The target was a phosphopantetheine-binding protein from Actinomycetes, with the sequence: MEAYPVAGVSWERFAEVLEPYMSRLTGGISRQTELEAAGLDSLSLVELVVVIETEWDVELPLDALNWDTFATAGTLFDAVTGVVARAK

The starting binder was a nanobody (VHH), numbered sequentially along its chain: QVQLVESGGGLVQAGDSLRLSCAASGLTLSTYYIGWFRQAPGREREFVASISRSGRILYGTDSVKGRFAISRDNAKNTMYLQMNSLKPEDTAVYYCAAFQPRPGGRVESYWGQGTQVTVSS

In silico complex, binder last:
């Protein structure tokens, strides 16, 4: 099991985690990338939650499973970094 | 080999209750992120409820929350969905699923064959 450093969530690693779910996106992921338009649906949203919680060893709050949080890569990144920061 | 087998579906009237079961073999449910999904005719598959590996429960929509309850019996390696106050809009094929994270940010998923729930008015 690989240990995670206390450096928090890097954008680069976050983008790597998102990439498999961005089936309709060409090019790079930016903060403005709209996740649903880029290929995220309700099933892949659940799968992405599983990956995020495993990758950063956190639990996303119950009210984070909504399309406001998952609107863009930026909104999701901010939610994840906030959860990880509080778990320290 | 991994198998998930749903049971407990059927034809009921609005206001009735049903309890769905998902019996697992070839995997230990408590080590997987597990959940229920449903698909009505002409609609995309919709998330209903899930249990994380740590036992945390999530519900997909407010209309399900408060009426449906997901649970797991580790001794029987079985997941349940208790469905109360059923409405015609709950009519769908209900699927259980198990998810395992894979290297590279990917997820391996296993699905049952589904059980039909039909709610008449």
């Amino acid at each position: 099991m690989e240990a995670y450093p206390v450096a928090g969530v890097s954008w680069e690693r976050f983008a790597e985690v998102l990439e498999p779910y961005m089936s309709r996106l060409t090019g790079g992921i930016s903060r403005q990338t709209e996740l649903e338009a880029a290929g995220l649906d309700s099933l892949s949203l659940v799968e992405l939650v599983v990956v995020i919680e495993t990758e950063w060893d956190v639990e996303l709050p119950l009210d984070a499973l909504n399309w406001d949080t998952f609107a863009t890569a930026g909104t999701l990144f901010d939610a994840v970094t906030g959860v990880v920061a509080r778990a320290k | 080999q991994v198998q998930l087998v749903e049971s407990g579906g059927g034809l009921v009237q609005a206001g009735d209750s049903l309890r769905l079961s998902c019996a697992a073999s070839g995997l230990t449910l408590s080590t997987y992120y597990i959940g229920w999904f449903r698909q009505a005719p002409g609609r995309e598959r919709e998330f209903v409820a899930s249990i994380s590996r740590s036992g945390r429960i999530l519900y997909g929509t407010d209309s399900v929350k408060g009426r449906f309850a997901i649970s797991r019996d580790n001794a029987k390696n079985t997941m349940y969905l208790q469905m109360n106050s059923l409405k015609p809009e709950d009519t769908a094929v209900y699927y259980c699923a198990a998810f395992q994270p894979r290297p590279g940010g990917r997820v391996e998923s296993y699905w049952g064959q589904g059980t039909q729930v039909t709610v008449s008015s």

All structures and binding outcomes were computed, and none was tested by experiment.

With V107N in CDR3, the predicted association of the binder with the target deteriorated. The valine had rested against target E47, whereas the mutant could not be placed on the target with confidence. This suggested that a small nonpolar side chain suited the position better than a polar amide. The starting design remained the running best.

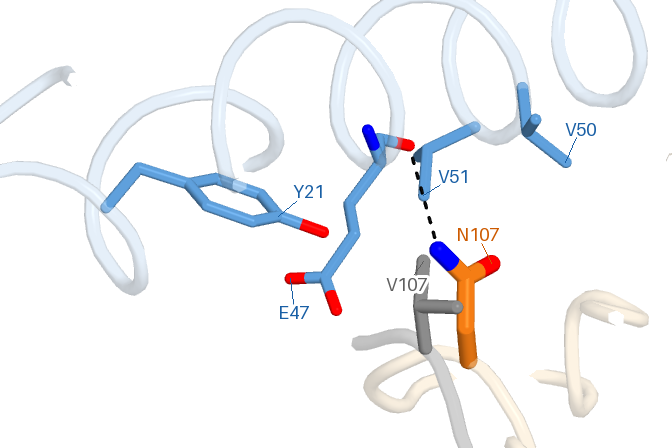
V107N beside target Y21, E47, V50 and V51, with the old side chain in gray, the new one in orange and target residues in blue. Dashes in these pictures mark polar contacts in a single prediction; the discussion ignores those that don't recur across predictions.

For the mutant combining R53W and I57T in CDR2 with F99Y and S109G in CDR3, predicted binding was worse. Binder F99 had lain against target L43, V46 and E47, while the other edited residues only grazed the target. A hydroxyl on that ring may have been hard to accommodate, but no reliable complex emerged and the edits were not separated. None was kept.

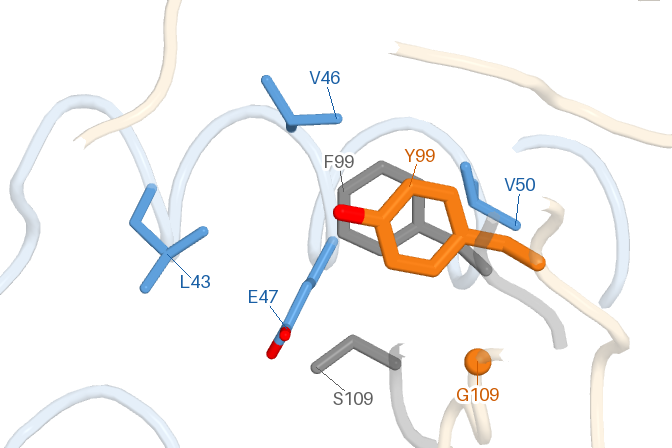
F99Y and S109G with target L43, V46, E47 and V50.

When Y33Q was made in CDR1, the binder was predicted to bind worse. The tyrosine had covered target V50, and the glutamine mutant had no dependable binding orientation. A flexible amide was probably a poor partner for this hydrophobic helix surface, and the edit was dropped.

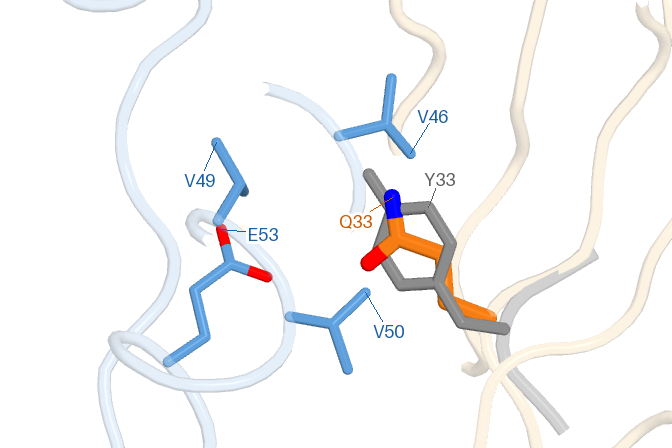
Y33Q with target V46, V49, V50 and E53.

The S109K mutant, edited in CDR3, was expected to bind about as well as the running best. Where the serine had only brushed target E47, the lysine lay along it and formed a salt bridge. The cost of desolvating the charges may have offset their attraction. S109 was retained.

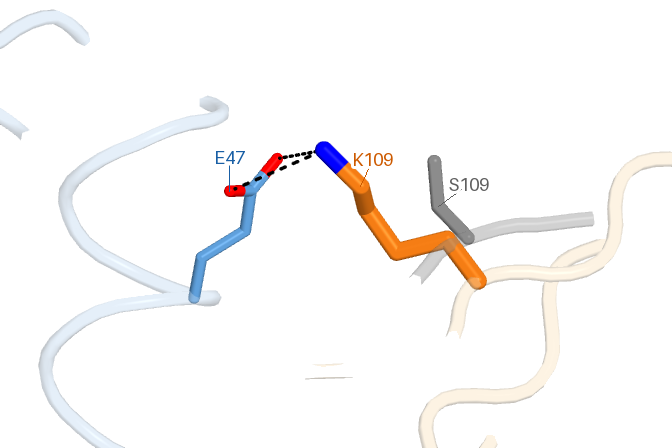
S109K with target E47.

The G105F mutant, set against the running best, was a far stronger predicted binder. This CDR3 glycine had made only marginal contact with target Y21 and V51. The phenylalanine reached target R13, E16, V17 and V51, and its backbone formed a hydrogen bond to Y21. The gain probably came from covering nonpolar surface that glycine had left open. This mutant became the running best.

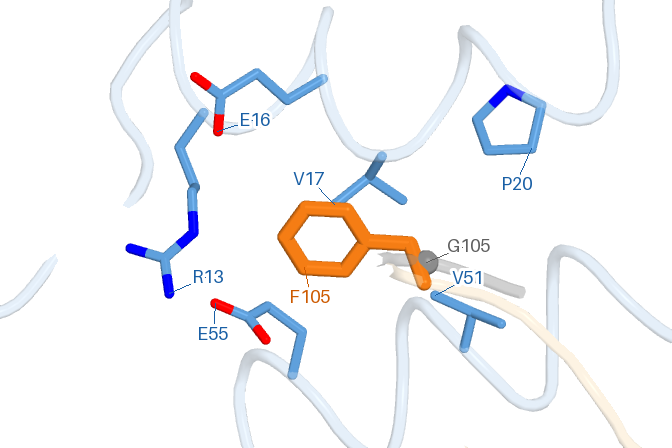
G105F with target R13, E16, V17, P20, V51 and E55.

Modelling suggested that Y33M hindered recognition of the target. In the running best, the CDR1 tyrosine touched target V50 and E53 and formed a hydrogen bond to the latter. Methionine preserved only the V50 contact. Losing the E53 interaction in this setting, or the greater flexibility of methionine, could have accounted for the decline. The edit was discarded.

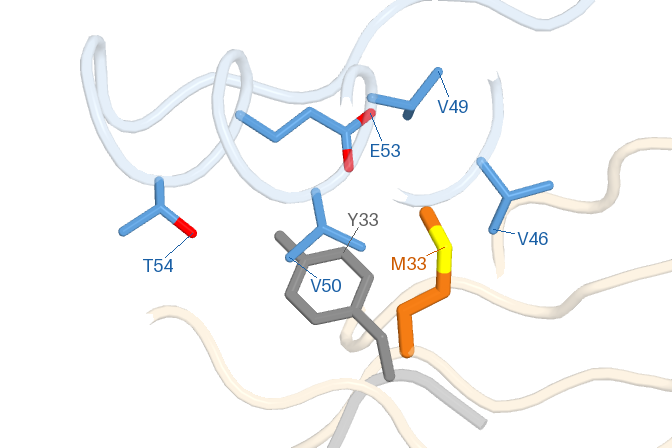
Y33M with target V46, V49, V50, E53 and T54.

With L58W in CDR2, the predicted association improved. The leucine had contacted target L62 and L65. The tryptophan spread across target L45, V46, V49 and L65 and formed a hydrogen bond to the L65 backbone. Binder F47 also gained contact with target S42, and binder R56 with L62 and L65. The indole appeared well matched to this site, offering both a broad hydrophobic face and an NH donor. The edit joined G105F in the running best.

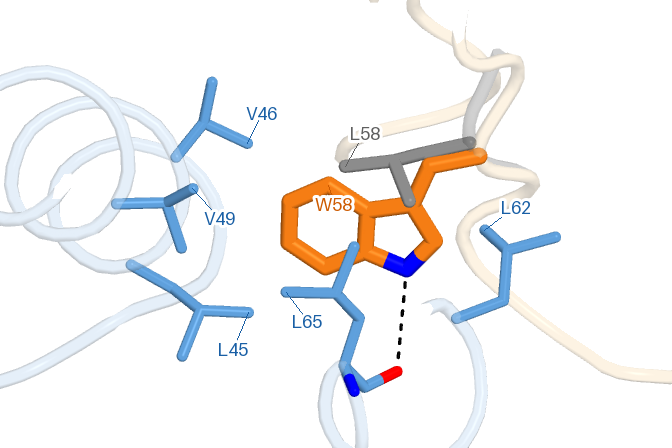
L58W with target L45, V46, V49, L62 and L65.

For the mutant carrying Y33R in CDR1 and R102L, F105G and R106G in CDR3, predicted binding was far worse. The glycines gave up the contacts of binder F105 with target E16, V17, Y21, V51 and E55, and of binder R106 with target P20. Binder position 102 had no stable contact with either side chain. Binder R33 stayed against target V50 and formed a salt bridge with E53, while binder R56 switched its salt bridge from E53 to E59. Reversing G105F was a likely contributor, given its earlier effect alone. The set was rejected.

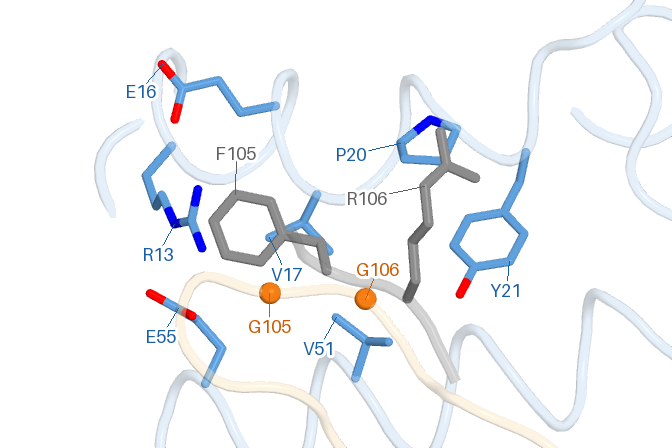
F105G and R106G with target R13, E16, V17, P20, Y21, V51 and E55.

When Y33V, S52N, R56K and F105I were made together, the binder was predicted to bind worse. Binder V33 still met target V50, and binder N52 preserved the serine's hydrogen bond to target E59. In CDR2, R56 had formed a salt bridge with target E53 and a hydrogen bond to the L60 backbone; lysine lost both and paired with E59. The isoleucine at 105 touched target R13, E16 and V17 but not Y21, V51 or E55. Either set of losses could have mattered, and the running best was unchanged.

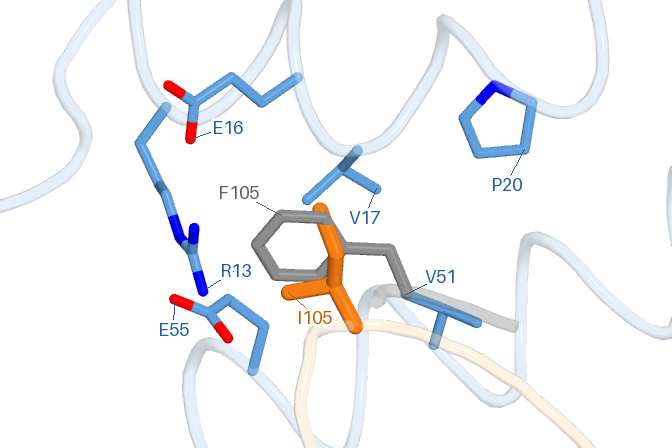
F105I with target R13, E16, V17, P20, V51 and E55.

The F105P mutant was expected to bind about as well as the running best. Proline retained target V17 and V51 and added R13, while losing E16, E55 and the backbone hydrogen bond to Y21. An aromatic ring was therefore not essential here, perhaps because proline combined a nonpolar surface with a stiffer CDR3 loop. F105 stayed in the running best.

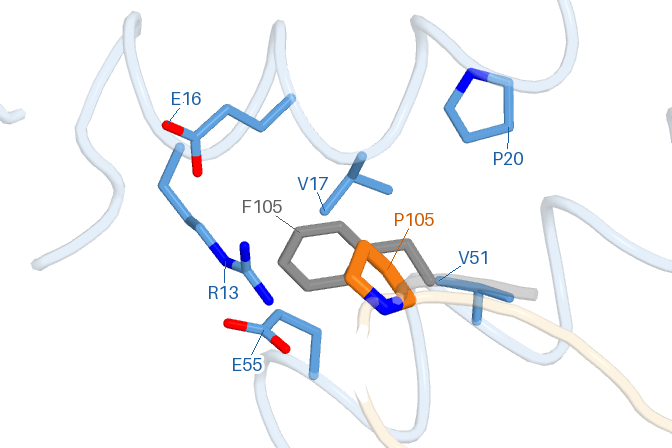
F105P with target R13, E16, V17, P20, V51 and E55.

The mutant combining Y33L, S52N, I57V and F105P, set against the running best, was a stronger predicted binder. Binder L33 maintained contact with target V50, N52 kept the hydrogen bond to target E59, and V57 skimmed target L62 as isoleucine had. The proline now sat against target V51 and E55, and the backbone of neighboring binder G104 gained a hydrogen bond to target R13. A better seated CDR3 was a possible explanation, but F105P alone had been neutral and no single edit could be credited. All four were carried forward.

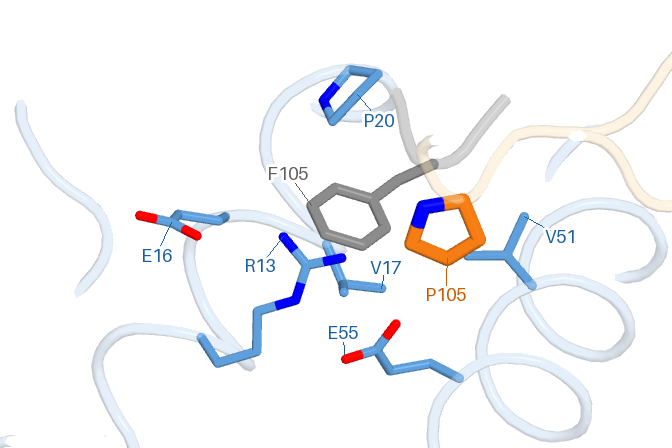
F105P with target R13, E16, V17, P20, V51 and E55.

Modelling suggested that L33F, S54I, P105D and R106Y together greatly hindered recognition. Previously, binder L33 had touched target V50, binder S54 had formed a hydrogen bond to target E59, and binder R106 had grazed target V51. Isoleucine could not supply the serine's hydrogen bond, and aspartate put a negative charge where proline had met target V51 and E55. These explanations remained tentative because the mutant gave no trustworthy complex. It was not retained.

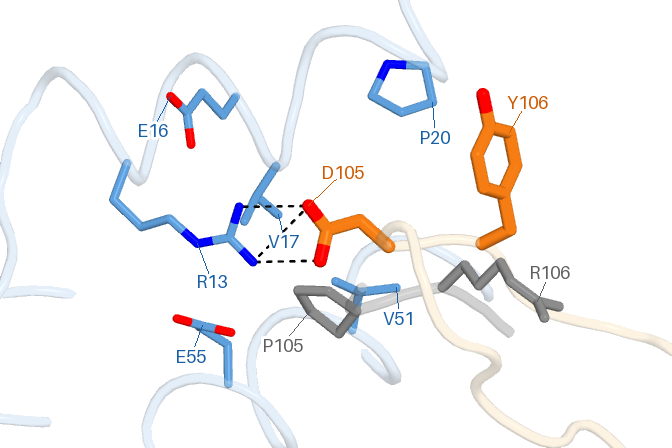
P105D and R106Y with target R13, E16, V17, P20, V51 and E55.

With L33F, V57T, W58F and P105V, the predicted association deteriorated sharply. Binder F58 kept target L62 and L65 but lost L45, V46, V49 and the hydrogen bond to the L65 backbone. Binder F33 extended from target V50 to V46 and V49, binder V105 touched target V17 and V51, and binder T57 stayed peripheral. Binder R56 also lost its salt bridge with target E53. Removal of the indole was a plausible cause, although it was not isolated. The running best stood.

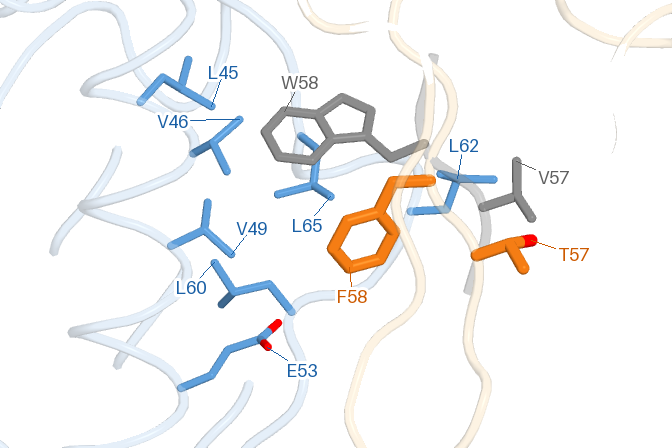
W58F and V57T with target L45, V46, V49, E53, L60, L62 and L65.

For the mutant with N52R, S54E and V57F in CDR2 and F99V in CDR3, predicted binding was far worse, and its placement on the target was uncertain. The edits replaced both small residues that had formed hydrogen bonds to target E59, one with a potentially repelling glutamate. They also enlarged a residue that had only skirted target L62 and removed the ring lying against target L43, V46 and E47. The individual contributions were unresolved, and none was adopted.

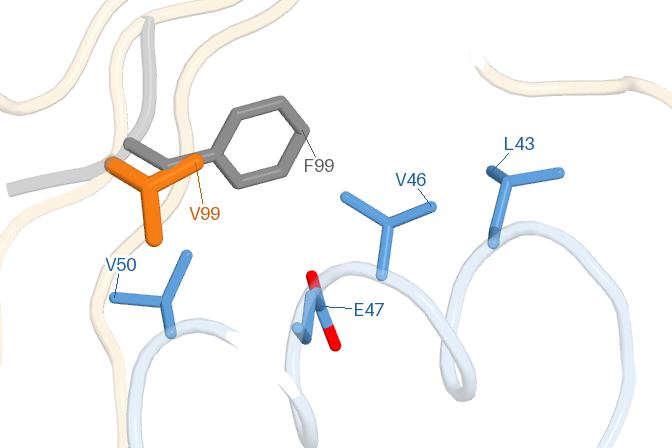
F99V with target L43, V46, E47 and V50.

When S109P was made, the binder was predicted to bind worse. Serine and proline both made only slight contact with target E47, but the interface shifted elsewhere. Binder P101 lost target V50 and T54, and binder F47 lost target S42, despite gains that included a salt bridge between binder R106 and target E47. Proline may have distorted the base of CDR3. The edit was dropped.

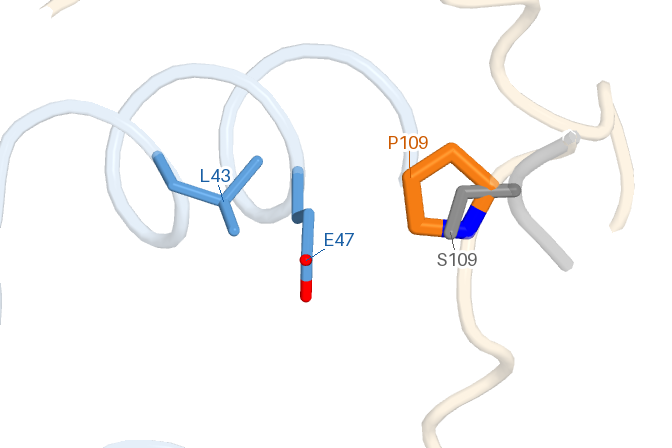
S109P with target L43 and E47.

The V57I mutant was expected to bind about as well as the running best. Both side chains merely grazed target L62, so this CDR2 position appeared indifferent to the extra carbon. V57 was retained.

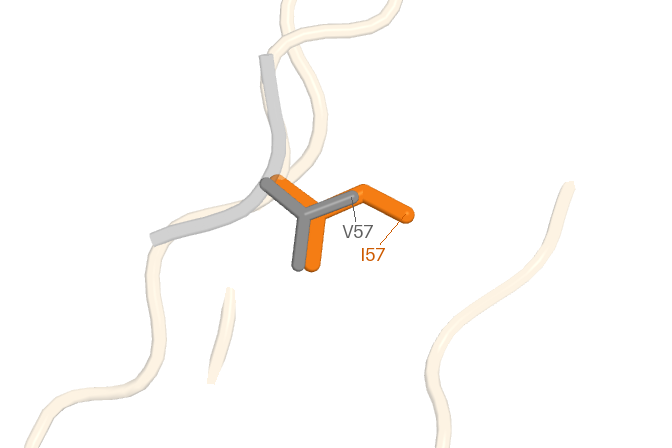
V57I, with no target residue close enough to be drawn.

The best design overall carried Y33L, S52N, I57V, L58W and G105P relative to the start. It had a confidently modelled interface and was predicted to bind far better than the starting nanobody.

Its sequence was: QVQLVESGGGLVQAGDSLRLSCAASGLTLSTYLIGWFRQAPGREREFVASINRSGRVWYGTDSVKGRFAISRDNAKNTMYLQMNSLKPEDTAVYYCAAFQPRPGPRVESYWGQGTQVTVSS

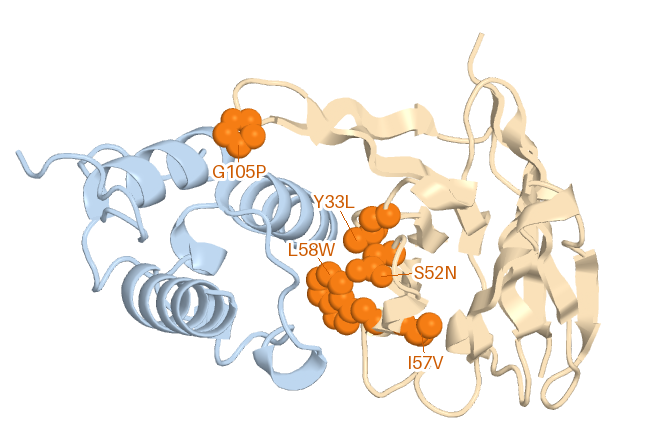
The whole final complex, with the target in pale blue, the binder in pale orange and side chains that differ from the start as orange spheres.

Overall, the predictions favored hydrophobic coverage of the target helix spanning S42 to E55. Binder F37, F47, F99 and W111 covered the region around target L43 and V46, while L33, P101 and V107 met target V50. The clearest single gains came from tryptophan at binder position 58, which reached the hydrophobic patch from target L45 to L65 and bonded to its backbone, and from filling position 105 near target V51, where phenylalanine and proline served about equally. At the polar edge, the favored design used small hydrogen-bonding side chains at 52 and 54 for target E59, arginine at 56 for target E53 and L60, and the G104 backbone for target R13, although these roles were not tested singly.

The predictions disfavored glutamine or methionine in place of tyrosine at binder position 33, asparagine at 107, glycine at 105 and proline at 109. Replacing binder F99, R56 or W58, or introducing an acid at 54 or 105, was also associated with weaker predicted binding, but only in combination with other edits. An added salt bridge from position 109 to target E47 brought no predicted benefit.